# Nanobody mutations against a Chloroflexota ABM domain-containing protein

Target, an ABM domain-containing protein from Chloroflexota: MAIRLIVHLQALPGKQEEMVDAYRKRVKEVRSEPGCIDFRAFQDIENPDQIVLIEGWESQESLTVHGSVPKDPSATDPQSLRTAVGHERYEYE

Starting binder, a nanobody numbered sequentially along its chain: QVQLQESGGGLVQAGGSLRLSCAASGSTIPIGEMTWYRQAPGKQREWVATMGSNGKTNYASSVEGRFTLSRDNAKNTVYLQMNSLKPEDTAVYYCNLWKDYRLYWGQGTQVTVSS

In silico complex, binder last:
Amino acid sequence: MAIRLIVHLQALPGKQEEMVDAYRKRVKEVRSEPGCIDFRAFQDIENPDQIVLIEGWESQESLTVHGSVPKDPSATDPQSLRTAVGHERYEYE
Amino acid sequence: QVQLQESGGGLVQAGGSLRLSCAASGSTIPIGEMTWYRQAPGKQREWVATMGSNGKTNYASSVEGRFTLSRDNAKNTVYLQMNSLKPEDTAVYYCNLWKDYRLYWGQGTQVTVSS
Repeated sequence: MAIRLIVHLQALPGKQEEMVDAYRKRVKEVRSEPGCIDFRAFQDIENPDQIVLIEGWESQESLTVHGSVPKDPSATDPQSLRTAVGHERYEYE
Repeated sequence: QVQLQESGGGLVQAGGSLRLSCAASGSTIPIGEMTWYRQAPGKQREWVATMGSNGKTNYASSVEGRFTLSRDNAKNTVYLQMNSLKPEDTAVYYCNLWKDYRLYWGQGTQVTVSS
């Protein structure tokens, strides 16, 4: 059972550019993880302090492993720059 | 199984205050990401405020400065303090929890602000 995630993110006040820069790097890192089908980030045209992540995972196991990957202490954690404003999850064959 | 229950809604005059609660029960601690939404009749559900798992808070521009999130980890509860309420804040307010890549919803609590 593959998993589609759509995650809507809002930058913290004043953190728009830093958030976008962090995700340019982050999407490349995640795409190399086992079981990642795709991982893309899109900036909202009307609200540029928002981005949407569209993620594809081969299984819940691959997604669980992704959640346990240690964070790089030398890089800015993208979660320090934003909060989610929405999540969507879909399971498919 | 995680369950969420909103409470604290009601009828209040414009300029008044309400405090909403979202209580989580089950094995989940409110360490995950807790979000408030609202939906007025005939409108799309809109984001109101989020408390990230790291404790950072963020607010929609329509409520910033009037609404404040807080949490009590011992009670597995997130609070939304709503001050300076306006008739346009009238809606059903929903909380959700995003934890371990799963989404849990409450059933909603009605807030009605009369002029």

Every structure and binding effect described here is computed rather than measured.

## Round 1: Glu33Thr, Thr35Val, Asn58Leu

Binder Glu33 (CDR1) hydrogen-bonds to target His87, Thr35 has no steady contact, and Asn58 (CDR2) packs against and hydrogen-bonds to target Thr83. Replacing all three gives a large predicted loss against the starting design. No reliable binding pose emerges, perhaps because Thr33 is too short to reach His87 or Leu58 fits poorly.

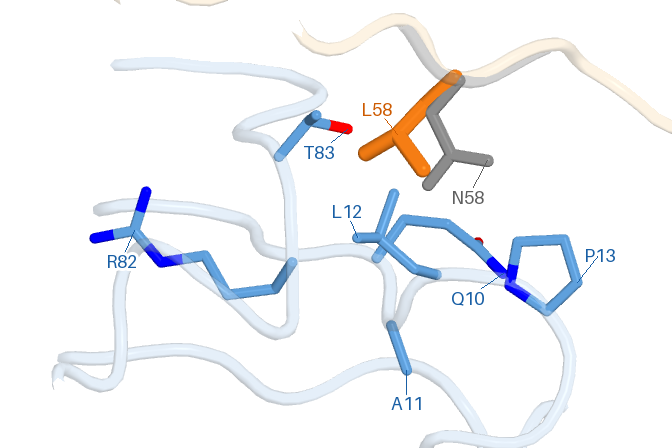
Asn58Leu on the earlier pose near target Leu12 and Thr83, with the old side chain gray, the new one orange and target residues blue. Each close-up shows one of several predicted models, with close polar atoms joined by dashes; the description keeps to bonds found in a majority of the models.

## Round 2: Thr57Ser, Tyr101Ile

Thr57 (CDR2) has no steady partner, while Tyr101 (CDR3) lies against target helix residues Leu63, His66 and Gly67 and bonds through its backbone to target Arg89. The calculation strongly disfavors the pair, leaving the pose uncertain. Isoleucine probably cannot cover the helix as a flat ring does.

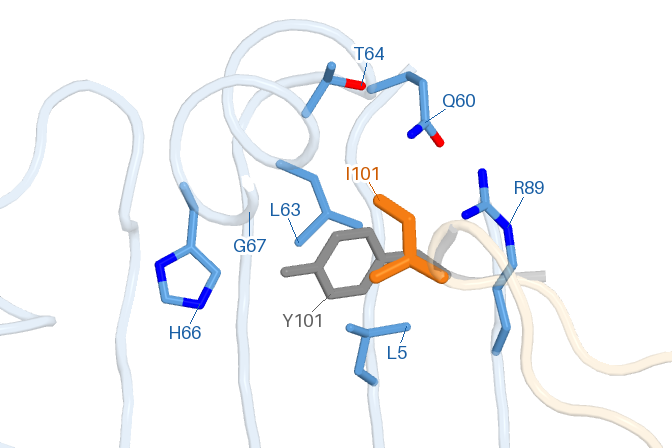
Tyr101Ile on the earlier pose, with target Leu63, His66 and Gly67.

## Round 3: Arg102Val, Leu103Phe

In CDR3, Arg102 forms a salt bridge with target Glu91 but sits near the like-charged target Arg89, and Leu103 rests on target His87. The variant is a poorer predicted binder, with no dependable pose. Two hydrophobic replacements may suit this polar stretch badly.

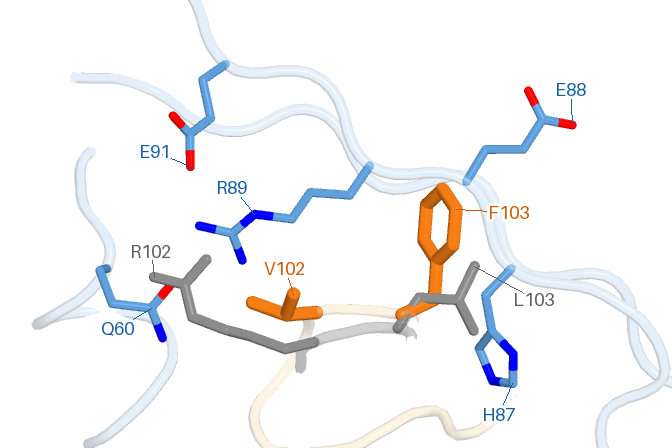
Arg102Val and Leu103Phe, with target His87, Arg89 and Glu91.

## Round 4: Asn54Gly, Asp100Gly, Tyr101Val

Asn54 (CDR2) lacks a steady contact, Asp100 (CDR3) grazes target Gln60, and Tyr101 covers the helix. These mutations are expected to reduce affinity greatly, and the binder cannot be placed reliably. Losing the ring is a plausible cause, though two glycines could also loosen the loops.

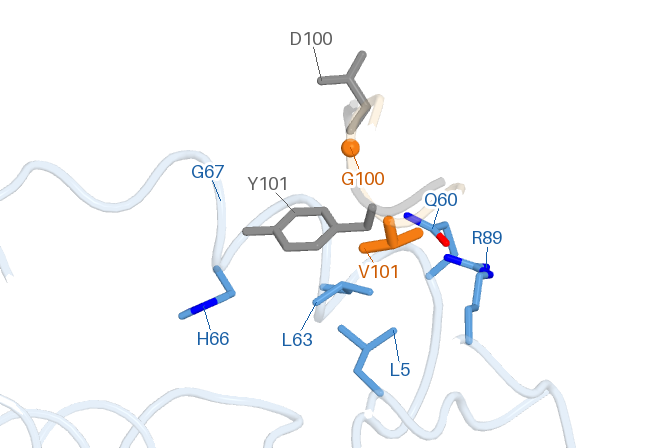
Asp100Gly and Tyr101Val on the earlier pose, with target Gln60, Leu63 and Arg89.

## Round 5: Tyr101Arg, Leu103Ile

These mutations replace the ring on target Leu63 and the leucine on target His87. They are predicted to be highly deleterious, and no clear pose results. Arg101 would bring positive charge near target Arg89, which may compound the loss of aromatic packing.

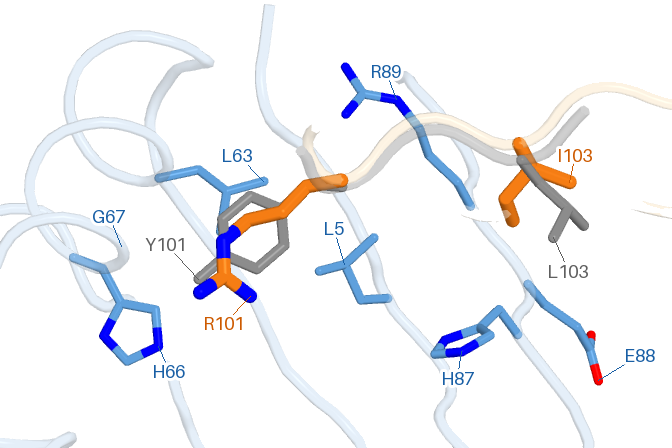
Tyr101Arg and Leu103Ile, with target Leu63, His87 and Arg89.

## Round 6: Glu33Tyr, Trp98Asn, Arg102Trp

Glu33 and Trp98 (CDR3) both hydrogen-bond to target His87, Trp98 also packs against it, and Arg102 pairs with target Glu91. The predicted loss is large and the pose unresolved. Removing both hydrogen-bond partners of His87 at once is a likely contributor.

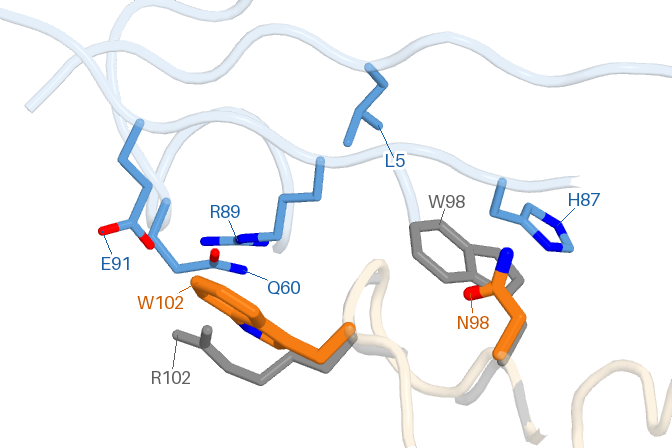
Trp98Asn and Arg102Trp on the earlier pose, with target His87, Arg89 and Glu91.

## Round 7: Tyr101Ala, Leu103His

The residues replaced are again those lying on the target's helix and its His87. This variant is a far poorer predicted binder, without a trustworthy pose. Alanine would leave the helix patch largely bare, though His103 may share the blame.

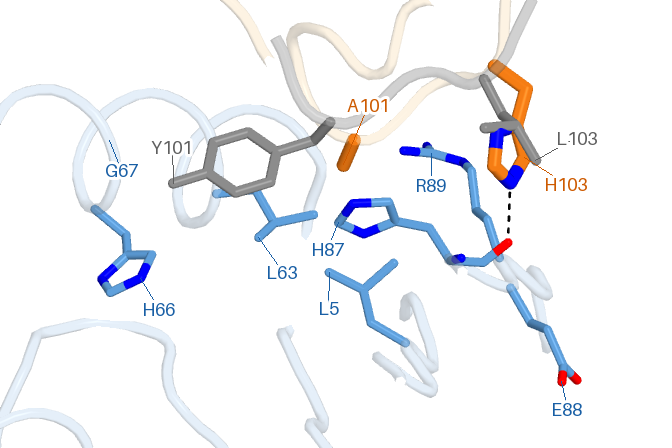
Tyr101Ala and Leu103His, with target Leu63, His66 and His87.

## Round 8: Thr50Gln, Asn58Tyr

In CDR2, Thr50 hydrogen-bonds to the backbone of target Ala84, and Asn58 engages target Thr83 on the same strand. The calculation heavily disfavors the pair and settles on no pose. As with leucine in round 1, a bulky residue at 58 may crowd the strand.

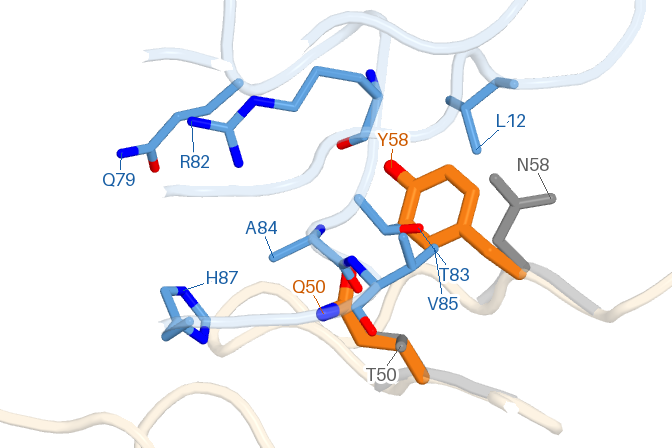
Thr50Gln and Asn58Tyr on the earlier pose, with target Thr83 and Ala84.

## Round 9: Gly52Asn, Arg102His, Leu103Asn

Gly52 (CDR2) has no steady contact, Arg102 sits by target Arg89 and Glu91, and Leu103 leans on target His87. The three mutations give a large predicted gain and become the running best.

Asn52 bonds to the backbone of target Arg82 and packs against Thr83. His102 gives up the salt bridge and rests on Arg89, while Asn103 bonds to the His87 backbone. Binder Asn54 also gains a bond to target Gln79. Amides suit a strand's exposed backbone, and charge repulsion is probably relieved, but no single mutation can be credited.

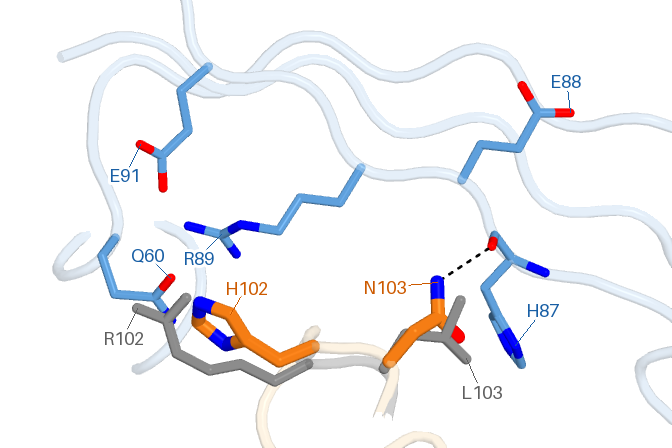
Arg102His and Leu103Asn, with target His87, Arg89 and Glu91.

## Round 10: Thr50Ile, Asn103Gln

In the running best, Thr50 packs against target Thr83 and Ala84 and bonds to the Ala84 backbone, while Asn103 bonds to the target His87 backbone. The pair is expected to reduce affinity sharply, and the pose becomes uncertain. Isoleucine's side chain cannot hydrogen-bond, and glutamine may overreach.

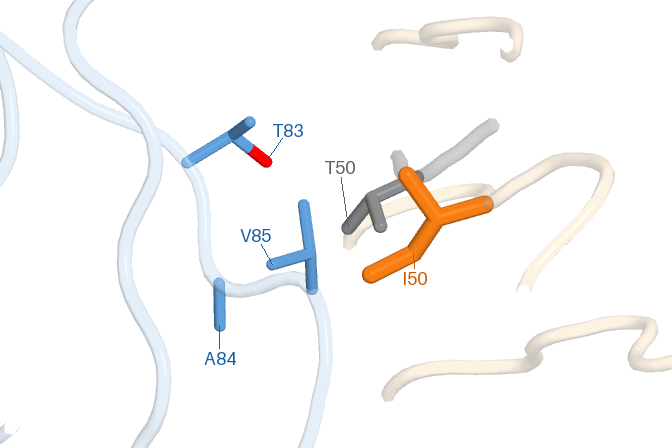
Thr50Ile, with target Thr83, Ala84 and Val85.

## Round 11: Asn54Met, Trp98His, Tyr101Ile

Asn54 bonds to target Gln79 and Trp98 to target His87. Tyr101 now packs against target Leu5 and Leu63 and bonds to the helix backbone. The combination is predicted to be strongly deleterious, with no reliable pose. Shrinking both large CDR3 aromatics probably removes too much contact surface.

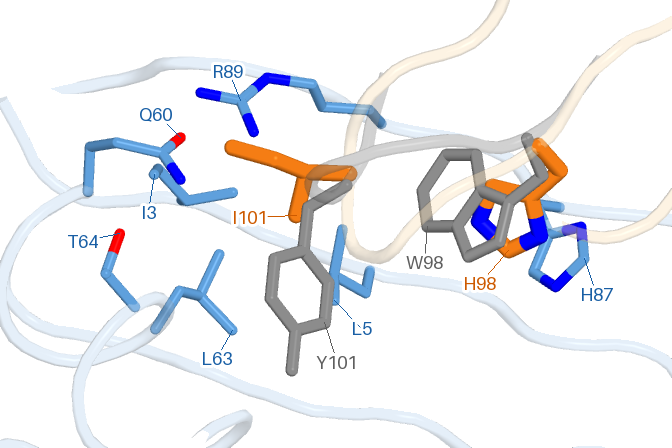
Trp98His and Tyr101Ile on the earlier pose, with target Leu5, Leu63 and His87.

## Round 12: Thr50Gln, Asn54Gln

Thr50 bonds to the target Ala84 backbone, and Asn54 to target Gln79. The pair is predicted to be about neutral, so the running best stands. Gln50 keeps the backbone bond, which may explain the tolerance and points toward Tyr58 as the problem in round 8. Gln54 has no steady partner, and binder Asn52 loses its contacts with target Arg82 and Thr83 at little apparent net cost.

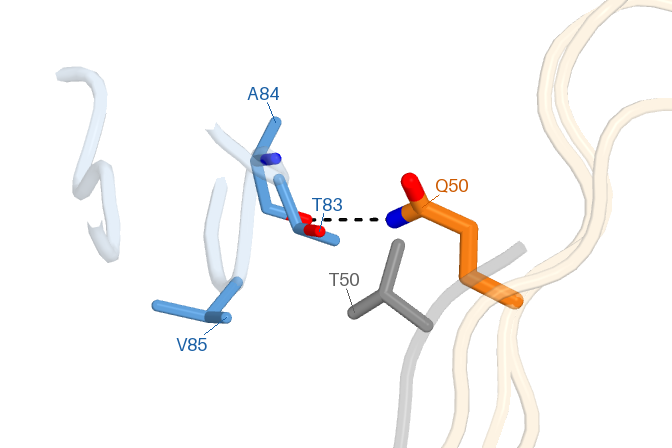
Thr50Gln, with target Thr83, Ala84 and Val85.

## Round 13: Asp100Asn, Asn103Leu

Asp100 only brushes target Gln60 and Arg89, while Asn103 bonds to the target His87 backbone. The result is a large predicted loss. Leu103 packs against His87 without that bond, and binder Thr50 loses its packing on the strand. The missing bond is a likely cause, although removing a negative charge near Arg89 may also matter.

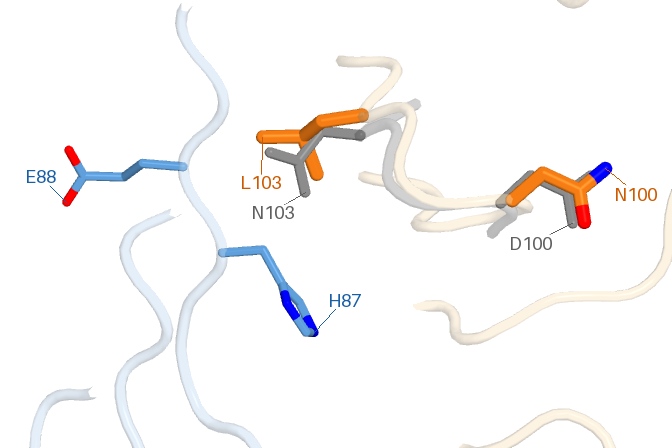
Asp100Asn and Asn103Leu, with target His87 and Glu88.

## Round 14: Thr50His, Trp98Tyr

Thr50 holds the target strand at Ala84, and Trp98 holds it at His87. The variant is a much poorer predicted binder and has no clear pose. A rigid histidine may not fit where flexible glutamine does, and tyrosine may miss the indole's hydrogen bond.

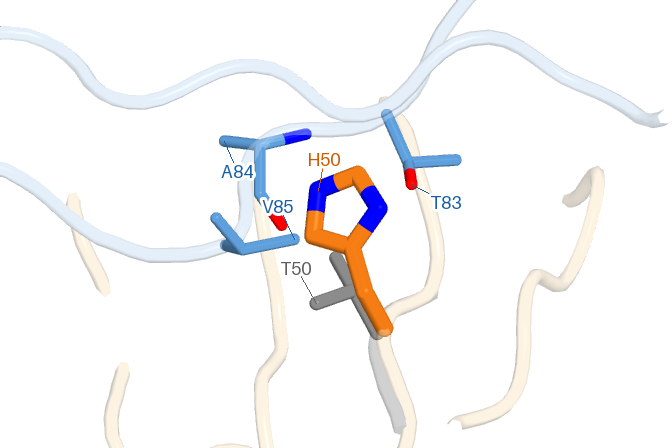
Thr50His on the earlier pose, with target Thr83, Ala84 and Val85.

## Round 15: Asn52Ser, Trp98Leu

Asn52 contacts target Arg82 and Thr83, and Trp98 packs against and bonds to target His87. The calculation strongly disfavors these mutations and cannot place the binder reliably. Leucine offers neither ring nor side-chain donor, and serine may fall short of the strand.

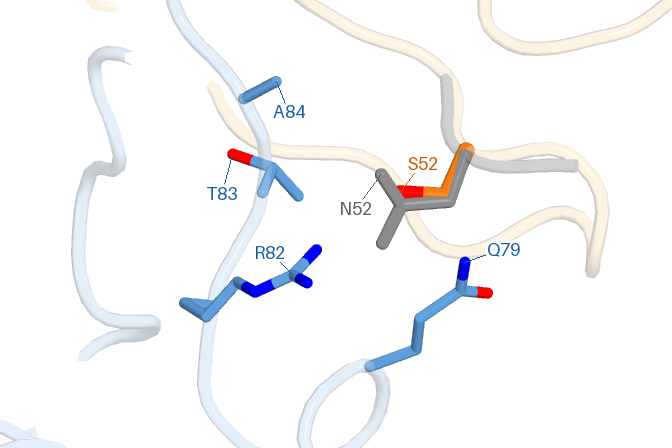
Asn52Ser on the earlier pose, with target Arg82 and Thr83.

## Round 16: Asn54Ser, Asn58Gly

Asn54 bonds to target Gln79. Asn58 bonds to target Thr83 and the Ala11 backbone, and packs against target Leu12 and Thr83. The pair is expected to enhance affinity and becomes the running best.

Ser54 and Gly58 make only faint contact, and binder Tyr101 loses its bond to target Leu63, while binder Asn52 adds one to the Gln79 backbone. The contacts do not readily explain the gain, though smaller residues may let CDR2 settle better.

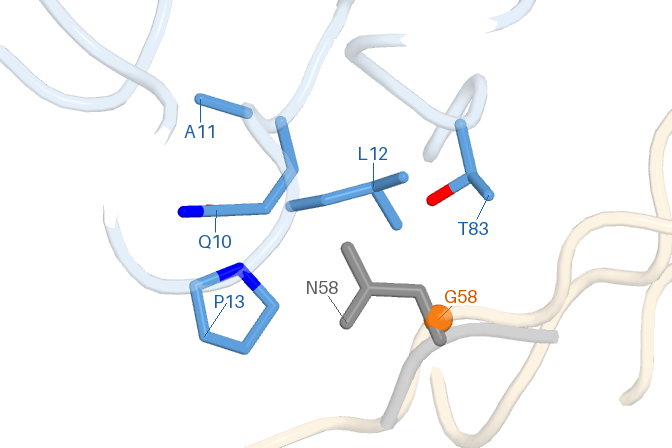
Asn58Gly, with target Ala11, Leu12 and Thr83.

## Round 17: Asn52Ser, Trp98Tyr

Asn52 now bonds to the backbones of target Gln79 and Arg82, and Trp98 still engages target His87. The mutations are predicted to be deleterious. Ser52 has no steady contact, Tyr98 keeps the packing but not the hydrogen bond, and binder Glu33 loses a salt bridge to target Arg82. The thinner polar network probably accounts for the loss.

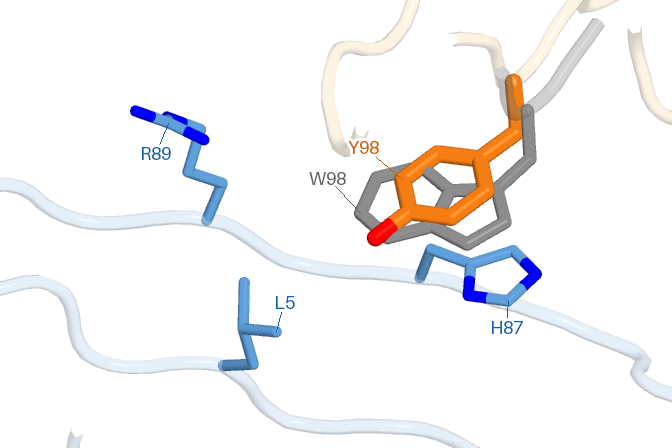
Trp98Tyr, with target Leu5, His87 and Arg89.

## Round 18: Ser53Leu, Thr57Ile

In CDR2, Ser53 hydrogen-bonds to target Gln79, and Thr57 grazes target Leu12 and Thr83. The calculation favors the pair, which becomes the running best. Leu53 bonds to Gln79 through its own backbone, Ile57 remains peripheral, and binder Asn52 gains another bond to Gln79. Neither new side chain packs much, so the benefit may come indirectly from loop positioning.

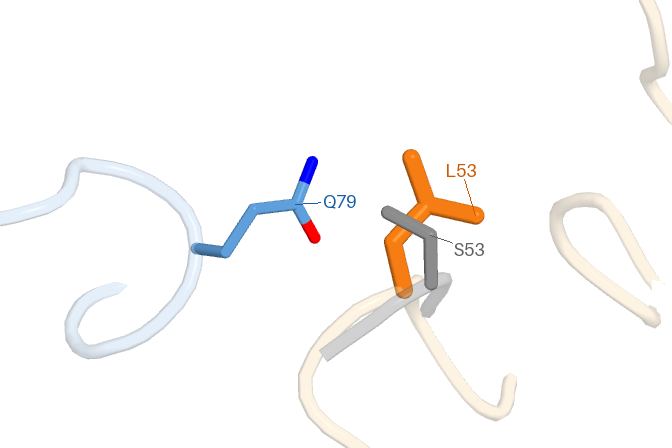
Ser53Leu, with target Gln79.

## Round 19: Leu53Tyr, Ser54Asn

The Leu53 backbone bonds to target Gln79, and Ser54 packs against the same residue. The variant is a poorer predicted binder. Tyr53 packs against Gln79 and Asn54 bonds to its backbone, but binder Asn52 loses a bond and its packing there. The larger neighbors seem to displace Asn52.

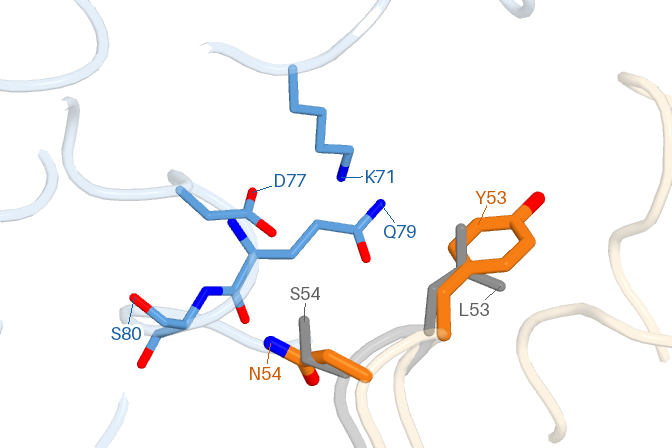
Leu53Tyr and Ser54Asn, with target Asp77, Gln79 and Ser80.

## The best design and what the target prefers

The round 18 design is best overall, a far better predicted binder than the start, with a confidently modelled interface. It carries Gly52Asn, Ser53Leu, Asn54Ser, Thr57Ile, Asn58Gly, Arg102His and Leu103Asn.

Final sequence: QVQLQESGGGLVQAGGSLRLSCAASGSTIPIGEMTWYRQAPGKQREWVATMNLSGKIGYASSVEGRFTLSRDNAKNTVYLQMNSLKPEDTAVYYCNLWKDYHNYWGQGTQVTVSS

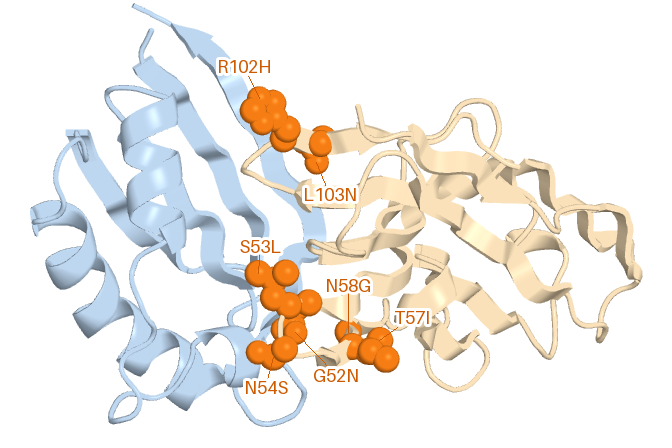
The final complex, with the target pale blue, the binder pale orange and mutated side chains as orange spheres.

Every round combines mutations, so individual preferences are inferred. The predictions favor hydrogen bonds along the target strand from Arg82 to Arg89. Binder Asn52, Thr50, framework Tyr37 and Asn103 bond to the backbone of target Arg82, Ala84, Val85 and His87, respectively. Position 50 also appears to accept glutamine, while Tyr37 and Trp47, both untested, pack against target Val85.

The calculation also favors keeping two large aromatics: Trp98 on target His87, and Tyr101 on target Leu5 and Leu63. Every variant replacing either is a predicted loss. Binder Glu33 links target Gln79, Arg82 and His87, and histidine at 102 appears to suit the neighboring target Arg89. In CDR2, small residues at 54 and 58 are favored, along with Leu53 and Ile57.

The predictions argue against bulk at 58, isoleucine or histidine at 50, hydrophobic residues at 103, and neighbors that pull Asn52 away from target Gln79.